# Shaping a minibinder against NrdR

The target is NrdR from Bacillota, a bacterial transcriptional repressor of ribonucleotide reductase genes.

Target sequence: MKCIYCDFPESKVVDSRPVDEGTSIRRRRECLKCGKRFTTYEKVESLPVFVIKKDGKREVFDIEKIKKGIVKACEKREVSFQDIEDLINEIERSVYNAPSQEITSHEVGEIVMEGLRKLDEVAYVRFASVYRQFKDINTFKEELNKLLTEK

Starting binder, 85 residues: RRSRRSRRRRRLFRILLALLPSIADDFGGDGAELVRVLKESGGRPSDRSISVLNRIIRIFENSDSPDGRLLRGIAAQMKELFEEQ

A model of the two together, with the target as the first chain:
């Protein structure tokens, strides 16, 4: 790897350790010319997944948008930070396993709702009420009844 | 099949009680009393519990917030379950 100080094209690894729960490798490198040390991070390359919106527009999948929605739905709930993080990681894996690197916004929403159902019933209903955009009282009653009669 | 309506009513009741504190400011001074009456009812029909559900529906009749719309809808659904017994 190229030295960040003198641009010499070769450096050696002098230390490696896993970080970020084993998803990255932190490496200390030493330039073979100037001897200065610097740090690099090795991560698995991930291809972007595109979310196909209802209007046909394409948007790059952004897990932070999903995380904000989940945190909002869990507001004032007795749900641990670890359980939320585990759910977010599960959702991310499901989305990145999508064939052809594409997924509909509907499919993403269903993945999130299924995970929330297992985590907290109130958070599930709060998220669903926003996600399904209940427009009138009769539509709301029908959708709420479906949500509450499911496993 | 006997307990399906009862399970649905209890789930609605739990969700209703969990949401009320998050929007207690919209109740004014009566919020604590409404929560108390609902808790004592156990989600069962009574003149007092129906009165509380009706008040929730009225307070949030024109609400634009997701929690307000959800709370109104839950209260309406519980009232319907009470009337179908």
């Amino acid at each position: 790897m190229k030295c960040i100080y003198c641009d010499f094209p070769e450096s050696k690894v002098v230390d490696s350790r896993p970080v970020d729960e084993g998803t990255s490798i932190r490496r200390r490198r030493e330039c073979l010319k100037c001897g200065k040390r610097f740090t690099t991070y090795e991560k698995v390359e991930s291809l972007p997944v595109f979310v196909i919106k209802k209007d046909g527009k394409r948007e790059v999948f952004d897990i932070e948008k999903i995380k904000k929605g989940i945190v909002k739905a869990c507001e004032k709930r007795e749900v641990s930070f670890q359980d939320i993080e585990d759910l977010i990681n599960e959702i991310e894996r499901s989305v990145y396993n999508a064939p052809s690197q594409e997924i509909t916004s509907h499919e993403v929403g269903e993945i999130v709702m299924e995970g929330l159902r297992k985590l907290d019933e109130v958070a599930y209903v709060r998220f669903a009420s926003v996600y399904r955009q209940f427009k009138d009282i009769n539509t709301f009653k029908e959708e709420l009844n479906k949500l509450l009669t499911e496993k | 099949r006997r307990s399906r309506r009862s399970r649905r009513r209890r789930r609605l009741f739990r969700i209703l009680l969990a949401l009320l504190p998050s929007i207690a400011d919209d109740f004014g001074g009566d919020g604590a009393e409404l929560v108390r009456v609902l808790k004592e009812s156990g989600g069962r029909p009574s003149d007092r519990s129906i009165s509380v559900l009706n008040r929730i529906i009225r307070i949030f009749e024109n609400s634009d917030s997701p929690d307000g719309r959800l709370l109104r809808g839950i209260a309406a659904q519980m009232k319907e379950l009470f009337e179908e017994q």

The target site combines nonpolar helical residues, including Val122, Val125, Phe140, Leu144 and Leu148, with charged Glu121, Arg126 and Lys141. The binder faces it with helices 1 and 4. All structures and outcomes here come from prediction, so real binding may differ.

Each variant is compared with the parent, the best design so far. Edited residues belong to the binder, and the partners they contact belong to the target.

## The charged and nonpolar contacts of both helices

The first variant combines R8E, L12F and E80D. Arg8 rests on Leu148, Leu12 lies against Leu144 and Leu148, and Glu80 forms a salt bridge with Lys141. Predicted binding is reduced, and no reliable pose emerges. A bulky ring or a shortened acid might fit poorly, but the edits cannot be separated.

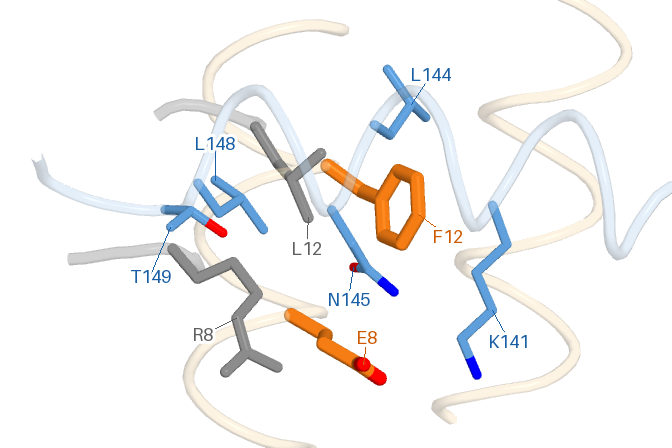
L12F and R8E near target Lys141, Leu144, Asn145 and Leu148, with old side chains gray, new ones orange and target residues blue. In every panel, a dashed line is a polar contact in that particular model; the discussion ignores those that don't recur across predictions.

Next come R11K, R69S and L70V. Arg11 pairs with Glu121 and hydrogen-bonds to the Leu148 backbone, Arg69 grazes Phe134 and Phe140, and Leu70 contacts Val125, Arg126 and Phe140. The variant ranks lower, with an uncertain pose. Lysine keeps the charge but may not reproduce arginine's hydrogen bonding, and valine has less reach than leucine.

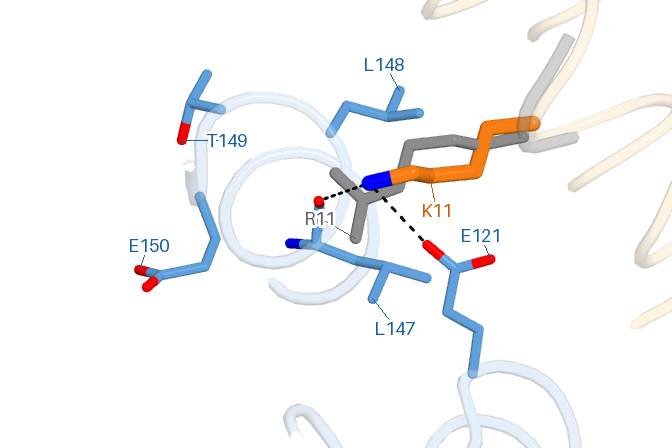
R11K beside target Glu121, Leu147 and Leu148.

D67S replaces an aspartate that forms a salt bridge with Arg126. This edit is predicted to diminish binding, and the binder can no longer be placed with confidence. Neutral serine probably cannot replace the charge pairing.

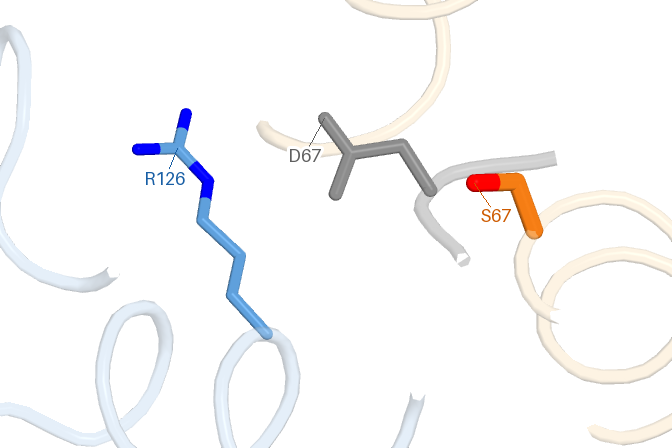
D67S beside target Arg126.

R8F changes the arginine resting on Leu148. Predicted binding is improved, and the variant becomes the parent. Phe8 reaches Leu144 and Asn145 as well as Leu148, while binder Ile15 gains contact with Leu148 and binder Gln77 with Lys141. A nonpolar ring likely covers this leucine-rich patch better than a charged chain.

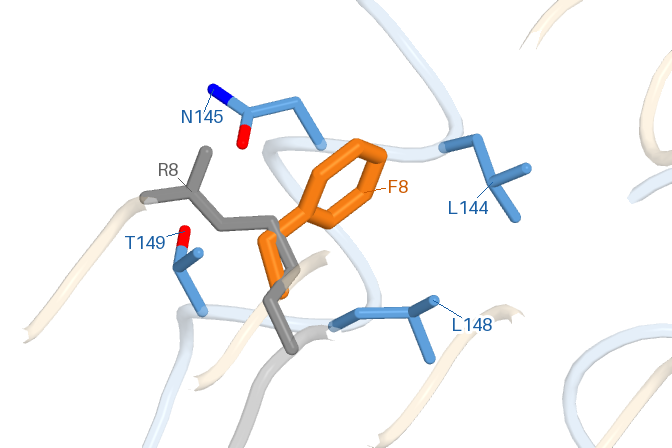
R8F among target Leu144, Asn145, Leu148 and Thr149.

F8L, R11N and L19Q alter the new ring, the arginine paired with Glu121 and a leucine lying against Arg126. The variant ranks far lower and has no dependable pose. Less coverage of Leu148 and a missing salt bridge could both contribute.

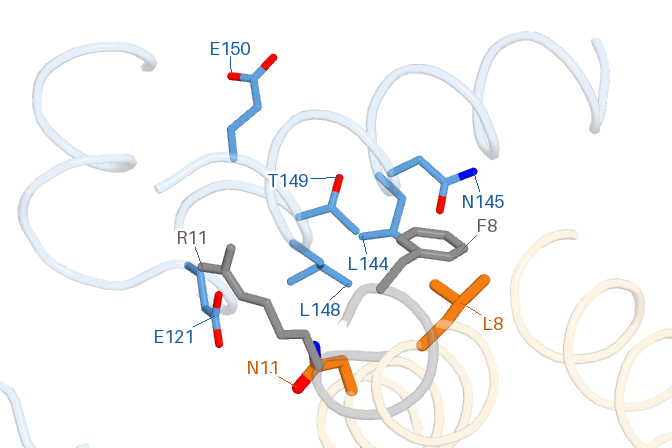
R11N and F8L near target Glu121, Leu144, Asn145 and Leu148.

## The middle of the site

I15L, L19T and Q77V come together. In the parent, Ile15 touches Glu121 and Leu148, Leu19 touches Arg126, and Gln77 touches Lys141. The combination is predicted to boost binding, and all three edits are carried forward.

Leu15 adds Val122 and Val125, Thr19 sits on Val122, and Val77 adds Ile137 and Phe140. Binder Leu12, Leu16 and Ile23 also gain contacts, while binder Arg14 loses its bridge to Glu121 and binder Ser22 leaves target Lys76. Broader nonpolar packing plausibly outweighs those losses, though no single edit can claim the gain.

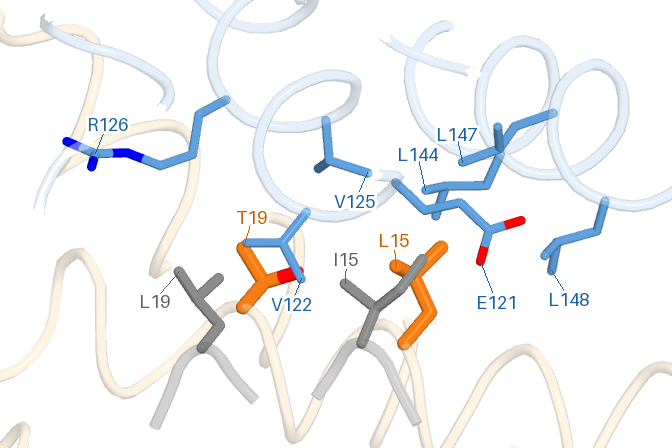
I15L and L19T near target Glu121, Val122, Val125, Arg126 and Leu148.

L15R, L70I and A76K change the leucine over Val122 and Val125, the leucine against Arg126, Ser129 and Phe140, and an alanine on Ile137. Predicted binding is sharply reduced, with no trustworthy pose. Burying arginine's charge among nonpolar residues is one possible cause.

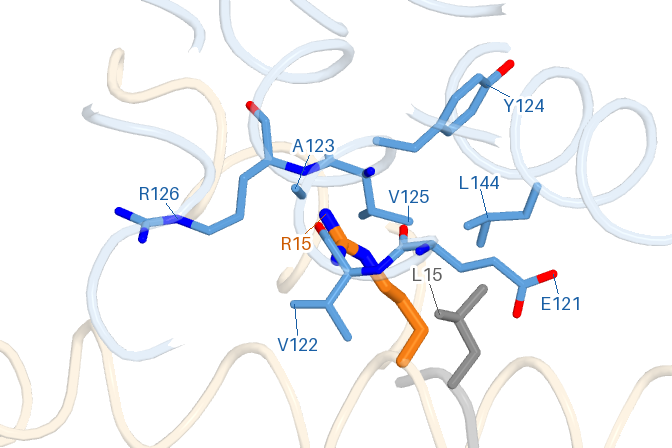
L15R, laid onto the parent's pose, near target Glu121, Val122, Val125 and Leu144.

In P21V, E61R and G73L, the old residues contribute little contact: Pro21 brushes target Lys76, Glu61 lies in a loop without a lasting partner, and Gly73 just reaches Phe140. The variant ranks higher and becomes the parent.

Leu73 settles against Phe134, Ile137 and Phe140, binder Leu16 gains Phe140, and binder Thr19 gains Val125. Val21 and Arg61 make no persistent target contact. The added packing may help, but so may replacing the proline and glycine, both of which tend to destabilize helices.

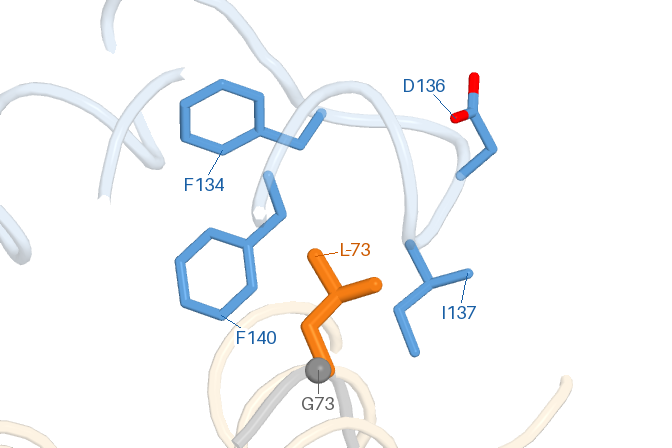
G73L beside target Phe134, Asp136, Ile137 and Phe140.

F8H, S22W and L70Y replace the ring on Asn145, Leu148 and Thr149, a serine with a backbone hydrogen bond to Arg126, and the leucine against Arg126, Ser129 and Phe140. Together they are predicted to diminish binding greatly, and the pose is unresolved. Histidine is more polar than phenylalanine, and the two large rings may crowd the area around Arg126.

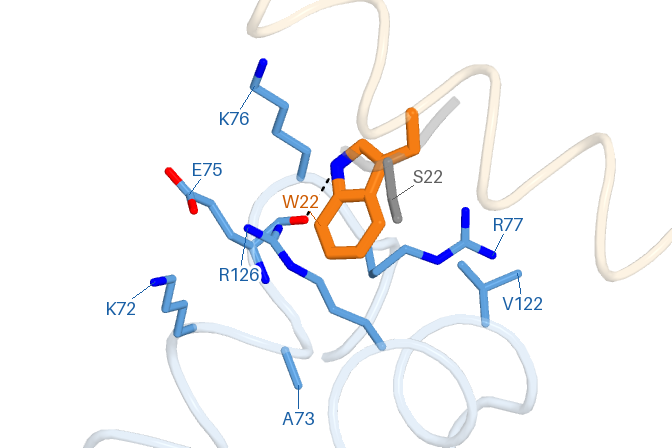
S22W near target Glu75, Lys76, Arg77, Val122 and Arg126.

## The patch around target Ile137

A76L enlarges the alanine touching Ile137. Predicted binding is essentially unchanged, so the parent stays. Leucine finds only the same partner, suggesting that extra bulk has little to cover here.

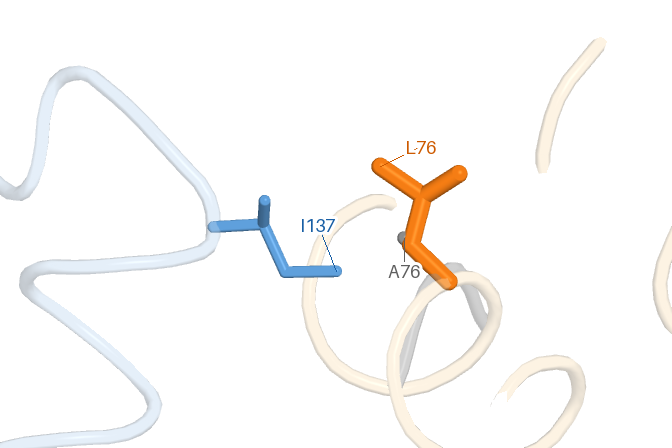
A76L beside target Ile137.

L73D puts an acid in place of the leucine on Phe134, Ile137 and Phe140. The variant ranks about level with the parent, which is retained. Asp73 keeps only Phe140, binder Leu16 loses Phe140, and binder Glu80 loses Ile137. The contacts do not explain this tolerance, which cautions against crediting Leu73's packing for the earlier gain.

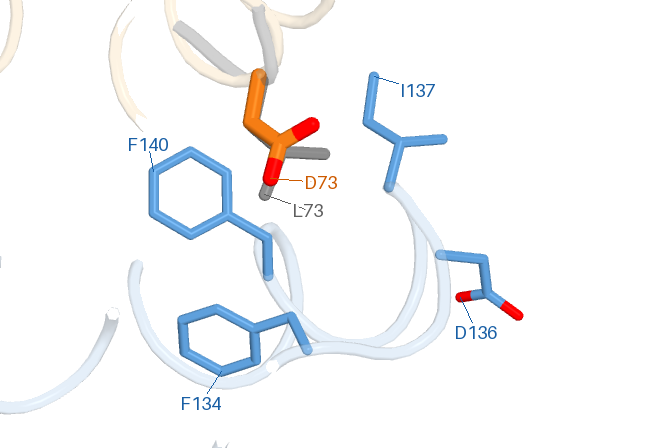
L73D beside target Phe134, Asp136, Ile137 and Phe140.

## From target Leu148 across to Arg126 and Phe134

R11S, L12M and L70V change the arginine linking Glu121 to Leu148, the leucine on Leu144 and Leu148, and the leucine on Arg126, Ser129 and Phe140. Predicted binding is reduced. Met12 preserves the old contacts, but Ser11 merely leans on Leu148 and Val70 reaches only Ser129. The two shorter side chains are the likelier culprits.

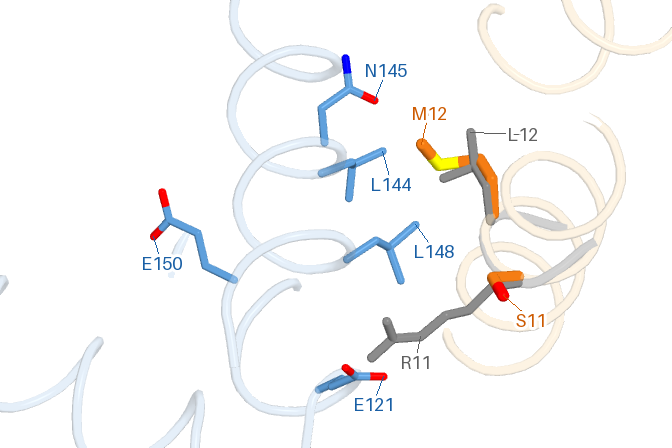
L12M and R11S near target Glu121, Leu144 and Leu148.

With L12I, I23H and L73P, the residues replaced are Leu12 on Leu144 and Leu148, Ile23 on Arg126, and Leu73 on Phe134, Ile137 and Phe140. This variant ranks much lower and lacks a convincing pose. Since position 73 tolerates aspartate, any harm from proline probably comes from distorting helix 4. The other edits may also contribute.

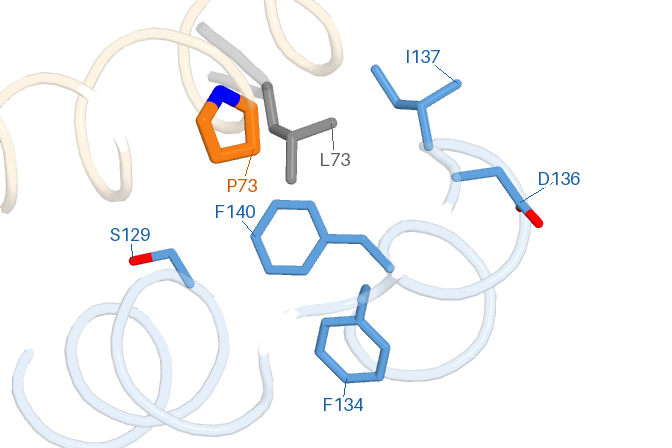
L73P near target Ser129, Phe134, Ile137 and Phe140.

F8Y, L16M and I74F alter Phe8 on Asn145, Leu148 and Thr149, Leu16 on Phe140 and Leu144, and Ile74 on Phe140. The set is predicted to diminish binding. Tyr8 hydrogen-bonds to Asn145 and Phe74 spreads onto Val125 and Leu144, but Met16 has no stable partner, and binder Leu15 and Thr19 both lose Val125. The larger ring at 74 may displace helix 1 from the surface.

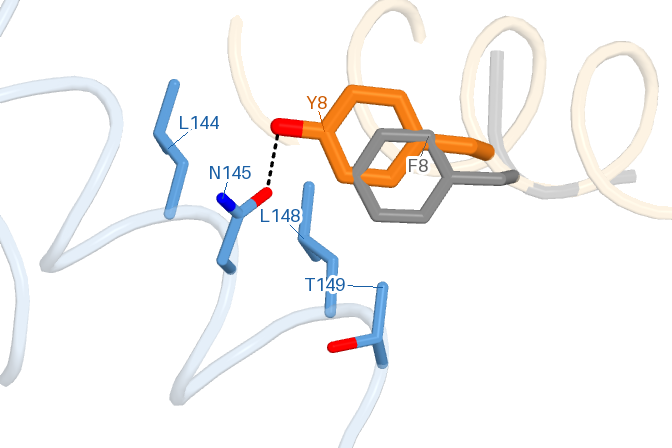
F8Y near target Leu144, Asn145, Leu148 and Thr149.

R69T removes a positive charge close to the similarly charged Lys135. Predicted binding holds roughly steady, and the edit is not kept. Thr69 skims Phe134, and binder Leu73 gains Asp136. The repulsion apparently costs little, perhaps because both chains can bend away.

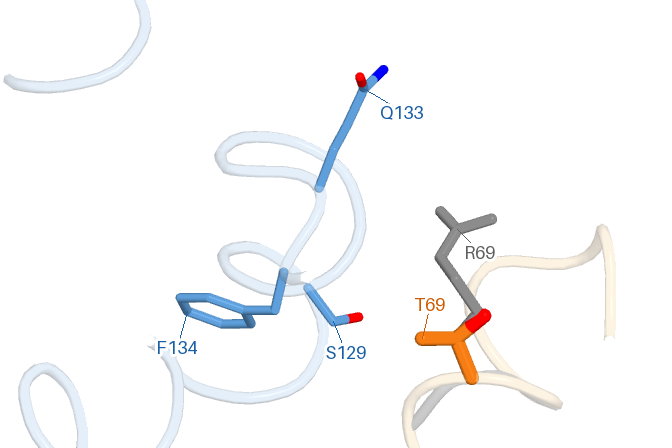
R69T near target Ser129, Gln133 and Phe134.

L15M, S22H and R69N change Leu15 on Glu121, Val122, Val125 and Leu148, Ser22 bonded to Arg126, and Arg69 near Lys135. The variant ranks lower. His22 hydrogen-bonds to Arg126 and to the backbone of target Ala73 and Glu75, while Asn69 bonds to the Phe134 backbone. However, Met15 trades Glu121 and Val122 for Leu144 and Leu147, and binder Leu73 loses Ile137. The new polar bonds may not repay the altered packing and the water they displace.

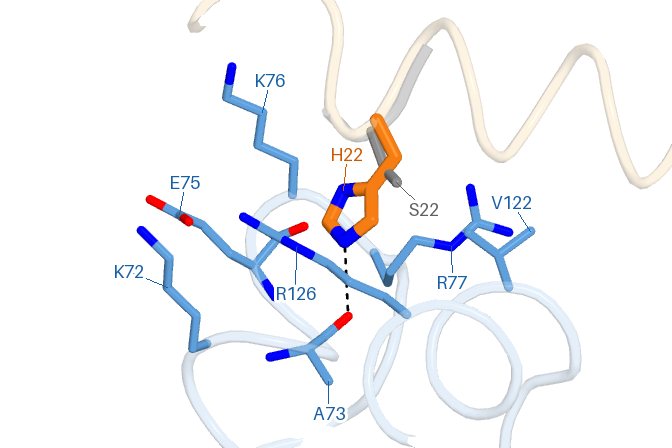
S22H among target Ala73, Glu75, Arg77, Val122 and Arg126.

R11Y, L73R and I74E replace the arginine paired with Glu121, the leucine on Phe134, Ile137 and Phe140, and the isoleucine on Phe140. Predicted binding is greatly reduced. Tyr11 lies on Leu147 and Leu148 without arginine's polar bonds, and binder Leu12 loses Leu144 and Leu148. Arg73 bonds to the Phe134 backbone and binder Arg14 regains Glu121, evidently without compensating. Placing the charge of Glu74 against Phe140 is probably costly too.

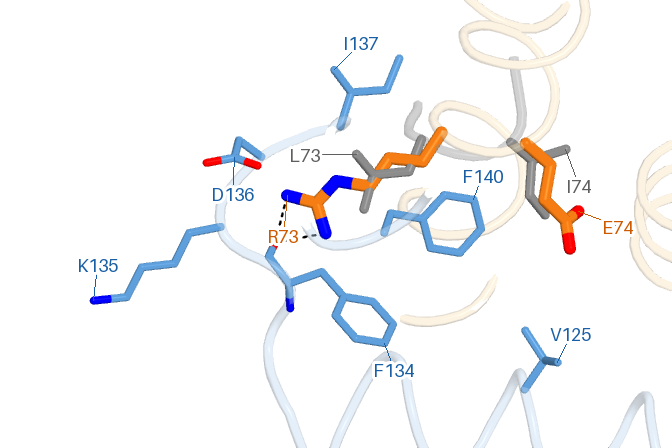
L73R and I74E near target Val125, Phe134, Ile137 and Phe140.

R11I changes only the arginine that bridges to Glu121 and both bonds to and rests on Leu148. It is predicted to diminish binding severely, leaving no credible pose. Isoleucine can form neither polar interaction, and its branched shape may add a poor fit. This isolated edit suggests that losing Arg11 also hurt the earlier combinations.

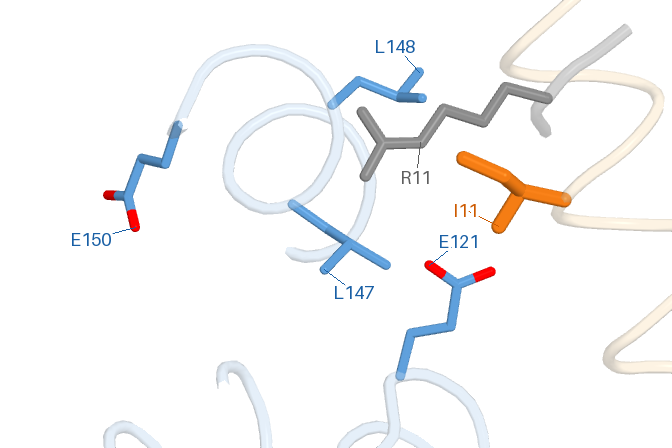
R11I beside target Glu121, Leu147 and Leu148.

## The whole interface

The best design carries R8F, I15L, L19T, P21V, E61R, G73L and Q77V. It ranks far higher than the start, and its predicted interface is confident.

Final binder: RRSRRSRFRRRLFRLLLATLVSIADDFGGDGAELVRVLKESGGRPSDRSISVLNRIIRIFRNSDSPDGRLLRLIAAVMKELFEEQ

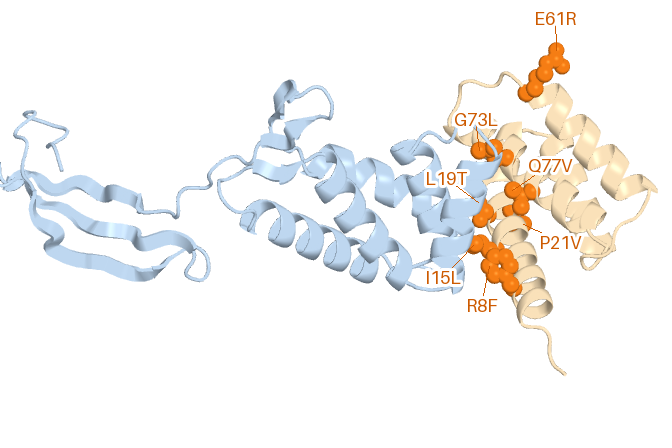
The final complex, with the target pale blue, the binder pale orange and side chains that differ from the start as orange spheres.

The predictions favor a nonpolar center bordered by matched charges. Single edits give the clearest support to three binder positions: phenylalanine at 8 over target Leu148, arginine at 11 for target Glu121 and the Leu148 backbone, and aspartate at 67 for target Arg126.

Combined edits suggest keeping medium-sized nonpolar side chains at binder positions 12, 15, 16, 70, 74 and 77, covering target Val122, Val125, Ile137, Phe140, Leu144 and Leu148. Binder Thr19 and Ser22 fit as small residues, and binder Glu80 pairs with target Lys141. Binder positions 69, 73 and 76 each tolerate a quite different side chain.

The predictions disfavor removing the salt bridges at binder positions 11 and 67. More tentatively, they argue against charges at 15 or 74, large rings at 22, 70 or 74, proline within helix 4, and extra hydrogen bonds gained at the expense of central packing.